# Side-chain substitutions in a minibinder against a Lactobacillus transposase

Target, a transposase from Lactobacillus: MKTALMQTYPKAHFQRCLVHVMRNICAKVRVEDREAIITSLSKFINSLNKQEGITVLHSFYSKWQKAYKHVIQNVKDLEADLLVFITIRNRSEV

Starting minibinder: QNEDEDDELLDELFDVLEEIIDSSDFEERIEEFRRILKRLPKNMQKIFLKILEQLFDQIVESIFDQ

Co-folded model of the target and the binder:
């Protein structure tokens, strides 16, 4: 088991997941909607706990599912990874 | 038309960002990131900086460090 390598890359893995989500949004979402979608993603990332994050995501999905089904599906596919990182980040706060 | 130019700039921006995540040439990549970011519309610059502040502290500090 390569424990030292795994400990040094968790942050980079989350950063790559976020870049993938952002690329997909910019490629598939019209310019006038990009700000609203990306702002919702920022609120999710800044959530204080997992339950708040889930609430923000569900509201985000409901708002955009009909207009951007494939974009929303991409975020849903990555939801677990995104929630785990937020939980780990907040653990260091006390 | 403006959408096509913005999309190309965004692709370049994301490519540089991935290089920063994986690269040891941080200072040169930050300059490239800064140049591309400045060419985007101001509302897009604001959105990107808001996300980056939360996740990529080193990049944001370098951009604002004068």
């Amino acid at each position: 088991m390569k424990t030292a390598l795994m400990q040094t890359y968790p942050k980079a893995h989350f950063q790559r997941c976020l870049v993938h989500v952002m690329r997909n949004i910019c490629a598939k979402v019209r310019v006038e909607d990009r700000e609203a979608i990306i702002t919702s993603l920022s609120k999710f990332i800044n959530s204080l706990n997992k339950q708040e994050g889930i609430t923000v995501l569900h509201s985000f999905y409901s708002k955009w599912q009909k207009a951007y089904k494939h974009v929303i599906q991409n975020v849903k596919d990555l939801e677990a990874d995104l929630l785990v990182f937020i939980t780990i980040r907040n653990r260091s706060e006390v | 038309q403006n959408e096509d130019e913005d999309d190309e700039l965004l692709d370049e921006l994301f490519d540089v960002l991935e290089e920063i995540i994986d690269s040891s040439d941080f200072e040169e990549r930050i300059e490239e990131f800064r140049r591309i970011l400045k060419r985007l519309p101001k509302n897009m610059q604001k959105i990107f900086l808001k996300i980056l502040e939360q996740l990529f502290d080193q990049i944001v500090e370098s951009i604002f460090d004068q």

All structures and binding outcomes described here were computed, and none was measured.

## D7N

Under D7N, the interface was predicted to be neither stronger nor weaker than in the template, the best design so far and here the starting sequence. In binder helix 1, D7 had formed a salt bridge with target R34. The neutral amide of N7 hydrogen-bonded to the same arginine, suggesting that the charge was dispensable. The template was retained.

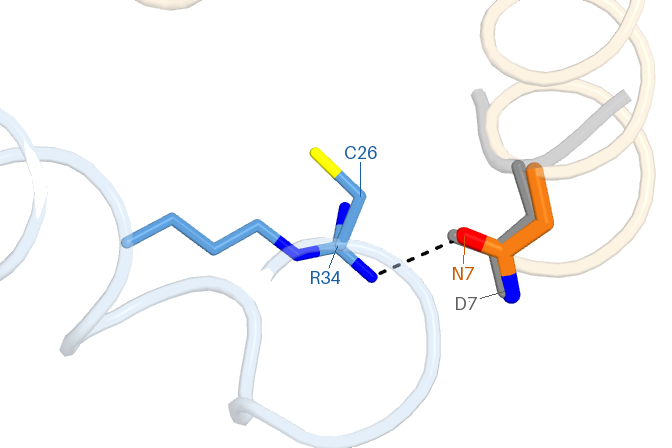
D7N near target C26 and R34, with the old side chain gray, the new one orange and target residues blue. These views use one predicted model apiece and draw its polar contacts as dashes; only those that persist from model to model count as bonds in the text.

## D6E + Q58E

The D6E + Q58E mutant showed better predicted binding and became the template. In helix 1, D6 had made no steady contact, whereas the longer E6 reached target R34 to form a salt bridge. Position 58, in helix 4, had no steady partner before or after. Binder N43 also gained packing and a hydrogen bond with target E35, while binder I51 left target I38. The new salt bridge was a plausible contributor, but neither substitution was tested alone.

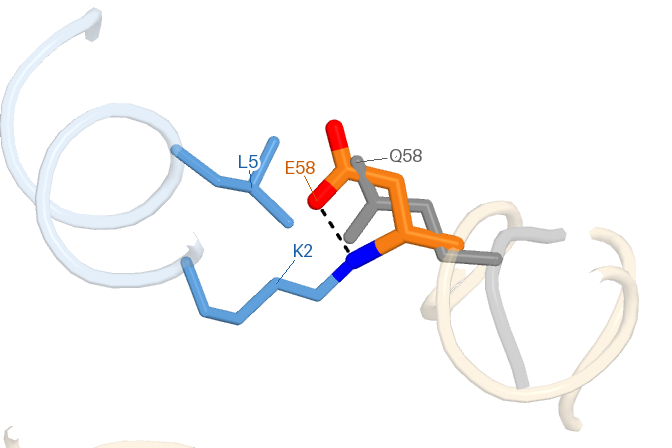
Q58E with target K2 and L5.

## D65N

After D65N, predicted binding appeared unchanged. Neither side chain at this helix 4 position touched the target steadily, which probably explained the tolerance. Binder I51 regained its packing on target I38, but the template stayed.

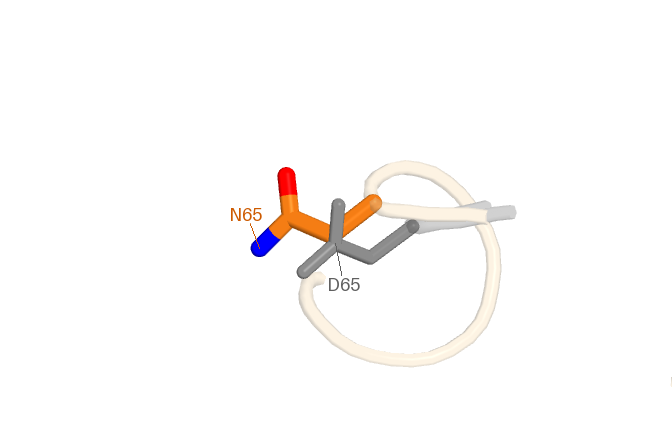
D65N, with no target residue close enough to draw.

## I51R

I51R was predicted to weaken binding greatly relative to the template and was discarded. In helix 3, I51 had packed against target M22, S42 and I45. The mutant could not be placed reliably on the target, so its contacts were unknown. A long, charged arginine probably fitted poorly into this largely nonpolar site.

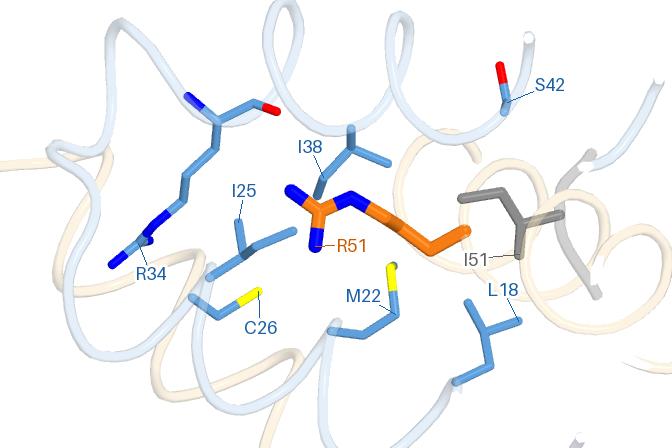
I51R laid onto the earlier design's pose, with target L18, M22, I38 and S42 among the residues drawn.

## E18D + E58D

With E18D + E58D, predicted affinity stayed where it was, as did the template. In helix 1, the shorter D18 kept the salt bridge to target R23 but gave up the packing of E18 on target V19. Position 58 still lacked a steady partner. Both substitutions preserved charge, which may have mattered more than length.

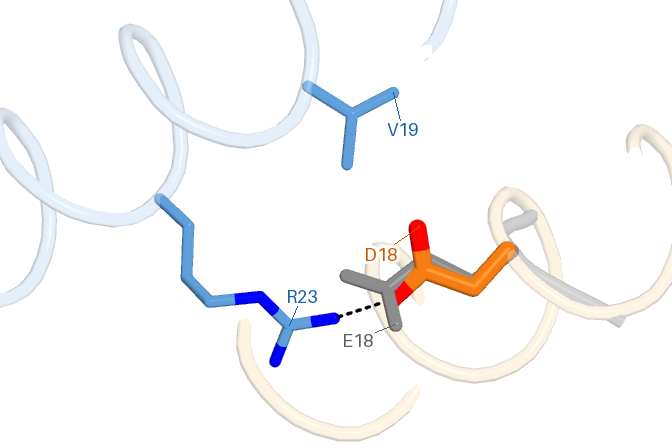
E18D with target V19 and R23.

## E3S + F56W

Under E3S + F56W, the modelled interface was about as strong as before, and neither substitution was kept. Near the start of helix 1, E3 had rested on target V31, which the small S3 only grazed. In the loop after helix 3, W56 preserved the packing of F56 on target Q15 and added a hydrogen bond to it. Binder F14 also picked up target V19. The changes may have been minor or may have offset one another.

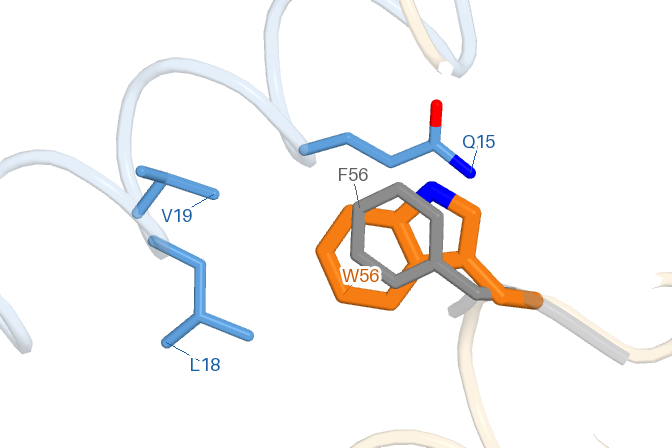
F56W with target Q15, L18 and V19.

## D7N

The D7N mutant, now built on the template containing E6, again showed unchanged predicted binding. A hydrogen bond once more replaced the salt bridge to target R34, and the substitution was not adopted.

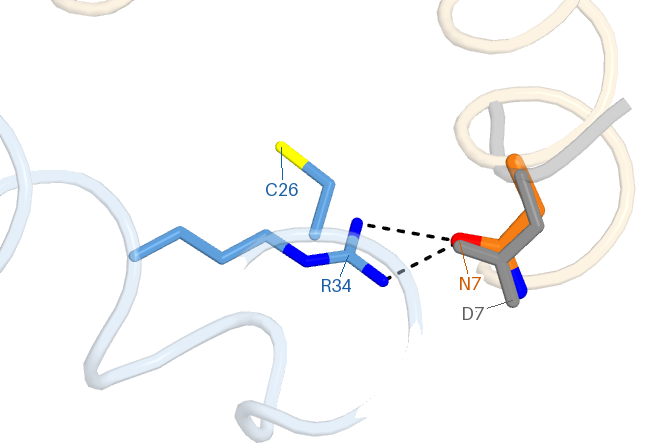
D7N with target C26 and R34.

## I51A

After I51A, predicted binding was greatly improved, and the mutant became the template. Where I51 had packed on target M22, S42 and I45, A51 packed on M22 and made a backbone hydrogen bond with S42. Binder F56 gained packing on target L18 and V19, although binder N43 lost its hydrogen bond to target E35. Together with I51R, this suggested a cramped site, where a small side chain let neighboring residues settle against the target.

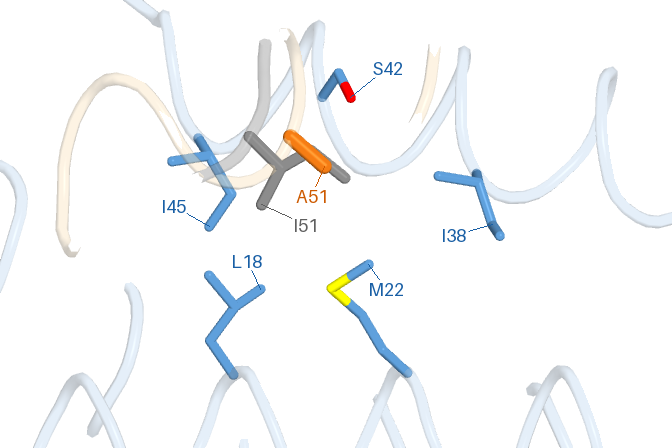
I51A with target L18, M22, I38, S42 and I45.

## I20T

I20T was predicted to weaken binding sharply and was rejected. Neither residue at this helix 1 position contacted the target steadily. Yet binder A51 lost its contacts with target M22 and S42, and binder F56 left target L18, while the hydrogen bond from binder N43 to target E35 returned. The effect seemed indirect: a smaller, polar threonine may have disturbed the packing between the binder's own helices.

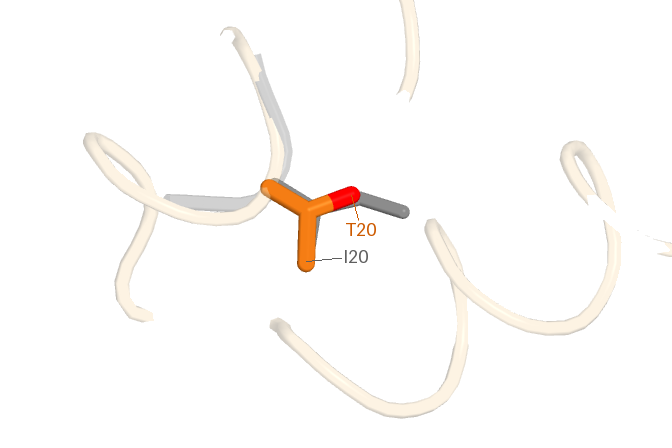
I20T, with no target residue close enough to draw.

## D7N + I47A

With D7N + I47A, predicted affinity rose, and both substitutions entered the template. N7 again hydrogen-bonded to target R34 in place of a salt bridge. In helix 3, I47 had packed on target E35 and I38, whereas A47 touched only I38. Binder L10, M44 and L52 gained packing on target R34, E35 and M22, respectively, while binder A51 lost its hydrogen bond to target S42. The earlier neutrality of D7N pointed toward I47A, perhaps through a closer fit of helix 3, but I47A was never tested alone.

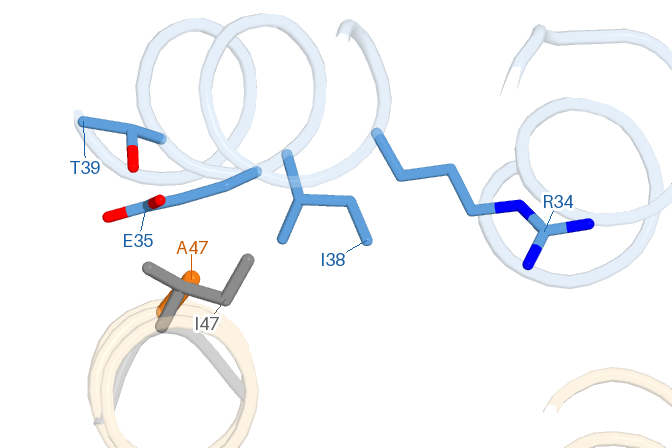
I47A with target R34, E35, I38 and T39.

## I36V + Q54A

Under I36V + Q54A, the interface was predicted to become much weaker, so the template stood. Position 36, in helix 2, had no steady target contact in either form. In helix 3, Q54 had hydrogen-bonded to target N46 and R89 and packed on target F85. Alanine, lacking the amide and the reach, merely brushed this region. Binder F14, E53 and E58 also lost polar contacts with target R23, N46 and K11, respectively, the last a salt bridge that E58 had by now acquired. Removing the amide was a likely cause, though I36V may have loosened the binder's core.

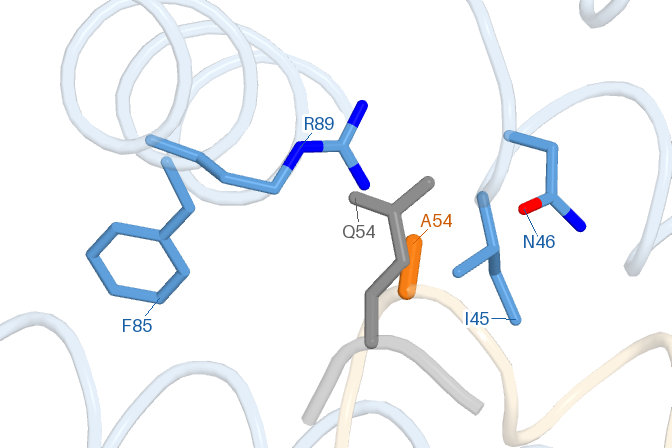
Q54A with target I45, N46, F85 and R89.

## L17M + D22H

The L17M + D22H mutant showed essentially unchanged predicted binding and was set aside. In helix 1, M17 packed on target V19 as L17 had, but H22 scarcely reached target R16, the salt-bridge partner of D22. Hydrogen bonds from binder F14 to target R23 and from binder Q54 to target N46 also disappeared, at no apparent net cost.

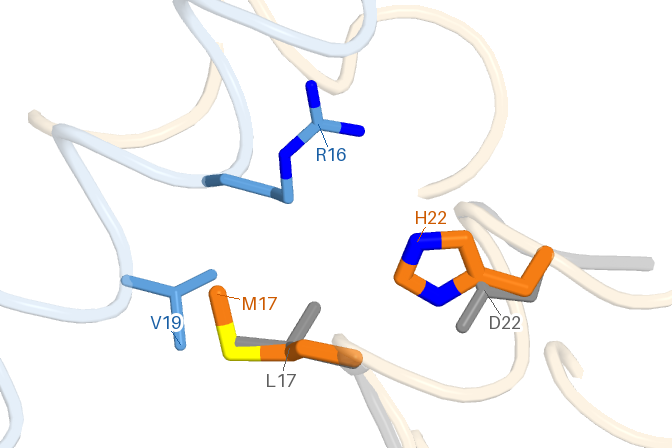
L17M and D22H with target R16 and V19.

## Q54A + D57P

After Q54A + D57P, predicted binding was reduced, and the template was kept. A54 packed on target I45 but lacked the contacts of Q54 with target N46, F85 and R89. In helix 4, P57 could not replace the salt bridge from D57 to target K11. Binder D11 gained a salt bridge to target R23, but binder F14 lost its hydrogen bond there, and binder E18 and F48 left target V19 and C26, respectively. Either substitution could have contributed.

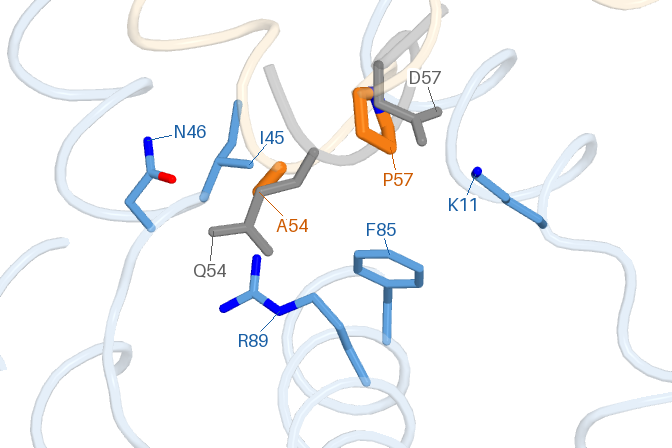
Q54A and D57P with target K11, I45, N46, F85 and R89.

## D22H

D22H alone left predicted binding unchanged relative to the template and was not adopted. The salt bridge to target R16 vanished with nothing in its place, implying that this ion pair contributed little.

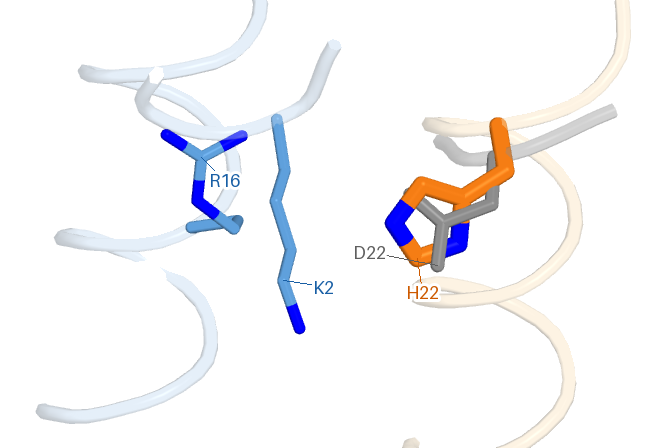
D22H with target K2 and R16.

## N43K + I59P

With N43K + I59P, predicted affinity fell steeply, and the mutant was dropped. In helix 3, K43 packed on target E35 as N43 had, without forming a salt bridge. Position 59 had no steady target contact in either form, but proline lacks a backbone NH and may have distorted helix 4. Contacts shifted widely: binder D11, I21 and Q54 gained some, while F14, E18 and F48 lost others. The effects of the substitutions could not be separated.

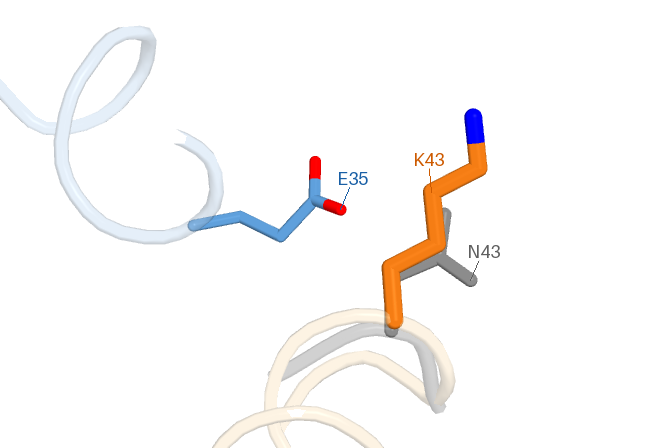
N43K with target E35.

## F14L + F56M

Under F14L + F56M, the predicted interface became far weaker, and the template remained. In helix 1, F14 had spanned target V19, M22, R23 and C26, but L14 reached only M22 and R23. In the loop, M56 kept target Q15 but lost L18 and V19. Binder F48 and A51 also lost packing, despite new contacts from binder D11, M44 and A51. The broad aromatic rings probably covered this nonpolar surface better, although their separate contributions were unresolved.

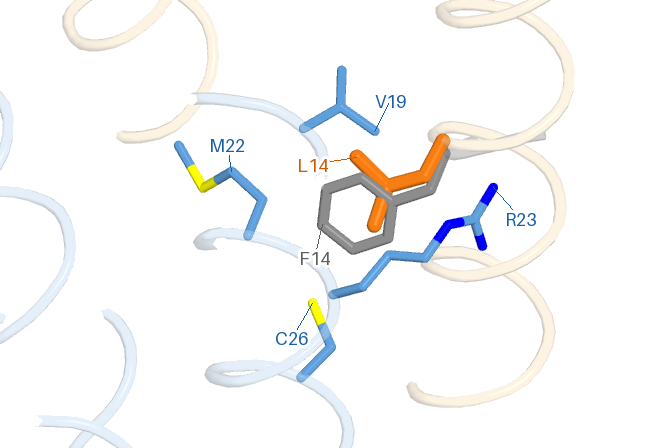
F14L with target V19, M22, R23 and C26.

## L17A + I21T

The L17A + I21T mutant showed much poorer predicted binding and was not kept. In helix 1, A17 still touched target V19, but T21 retained only target Q15 from the A12, Q15 and R16 patch covered by I21. Binder F48, K50 and E53 lost contacts, while binder A47 gained one with target E35. Losing nonpolar bulk on successive helical turns probably loosened the fit.

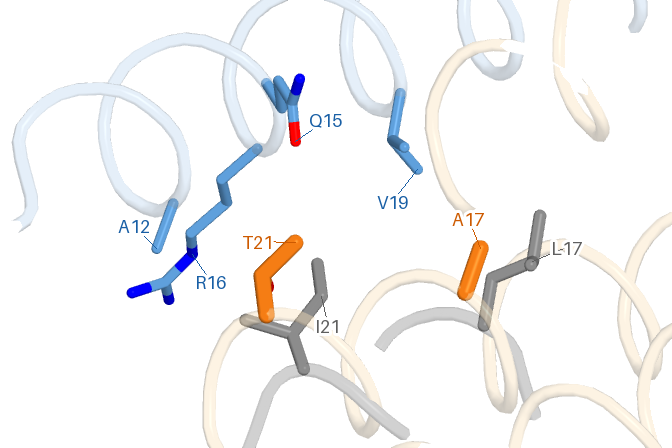
I21T and L17A with target A12, Q15, R16 and V19.

## L17M

After L17M alone, predicted binding appeared unchanged, and the template stayed. Methionine, similar to leucine in size and nonpolar character, preserved the packing on target V19. Binder F14 lost its backbone hydrogen bond to target R23 without evident penalty.

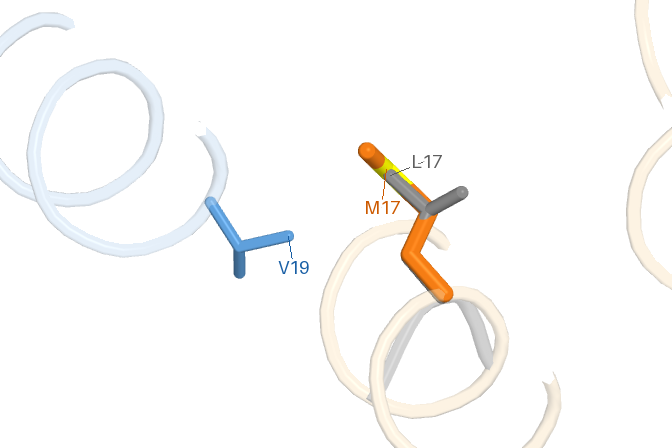
L17M with target V19.

## Q54A + E58G

Q54A + E58G was predicted to weaken binding relative to the template and was rejected. A54 again packed on target I45 in place of the contacts with N46, F85 and R89. G58 lost the salt bridge to target K11, and flexible glycine may also have destabilized helix 4. Binder D11 gained bonds to target R23, while binder F14, E18 and F48 lost contacts. Every mutant containing Q54A fared worse, which implicated the glutamine without isolating it.

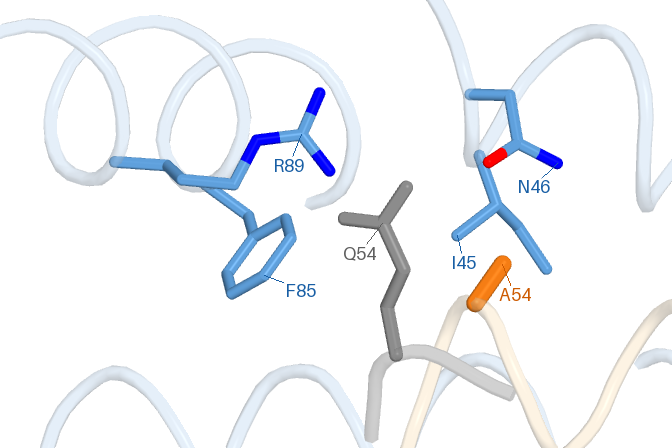
Q54A with target I45, N46, F85 and R89.

## The final design: D6E + D7N + I47A + I51A + Q58E

The best design had a confidently modelled interface and was predicted to bind far better than the starting minibinder.

Final sequence: QNEDEENELLDELFDVLEEIIDSSDFEERIEEFRRILKRLPKNMQKAFLKALEQLFDEIVESIFDQ

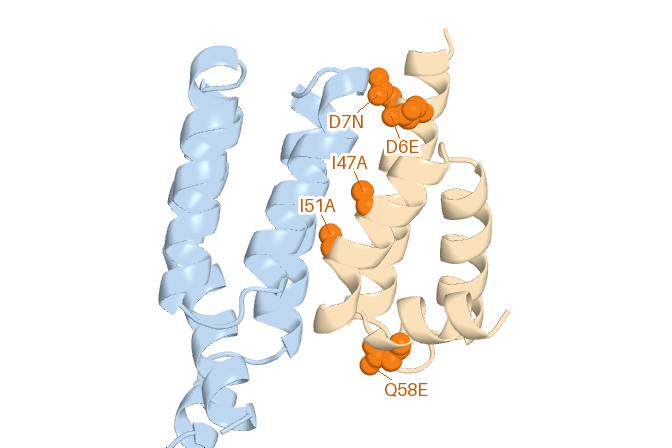
The final complex, with the target pale blue, the binder pale orange and side chains that differ from the start as orange spheres.

## What the predictions favored for this target

The predictions favored broad nonpolar coverage of the target helix running from A12 to C26, supplied by binder F14, I21, F48, L55 and F56, with leucine or methionine at 17. Facing target M22, I38 and S42, they favored small side chains: alanine at binder position 51 most clearly, and probably at 47.

Among polar contacts, they favored glutamine at binder position 54, reaching target N46 and R89. Acidic binder residues at 6, 18, 57 and 58 complemented target R34, R23 and K11, whereas the charges at 7 and 22 seemed optional.

The predictions argued against arginine at binder position 51 and threonine at 20, even though the latter made no steady target contact. On the less certain evidence of paired substitutions, they also disfavored replacing the aromatics at 14 and 56 with leucine and methionine, shrinking 17 and 21, and placing proline or glycine in helix 4.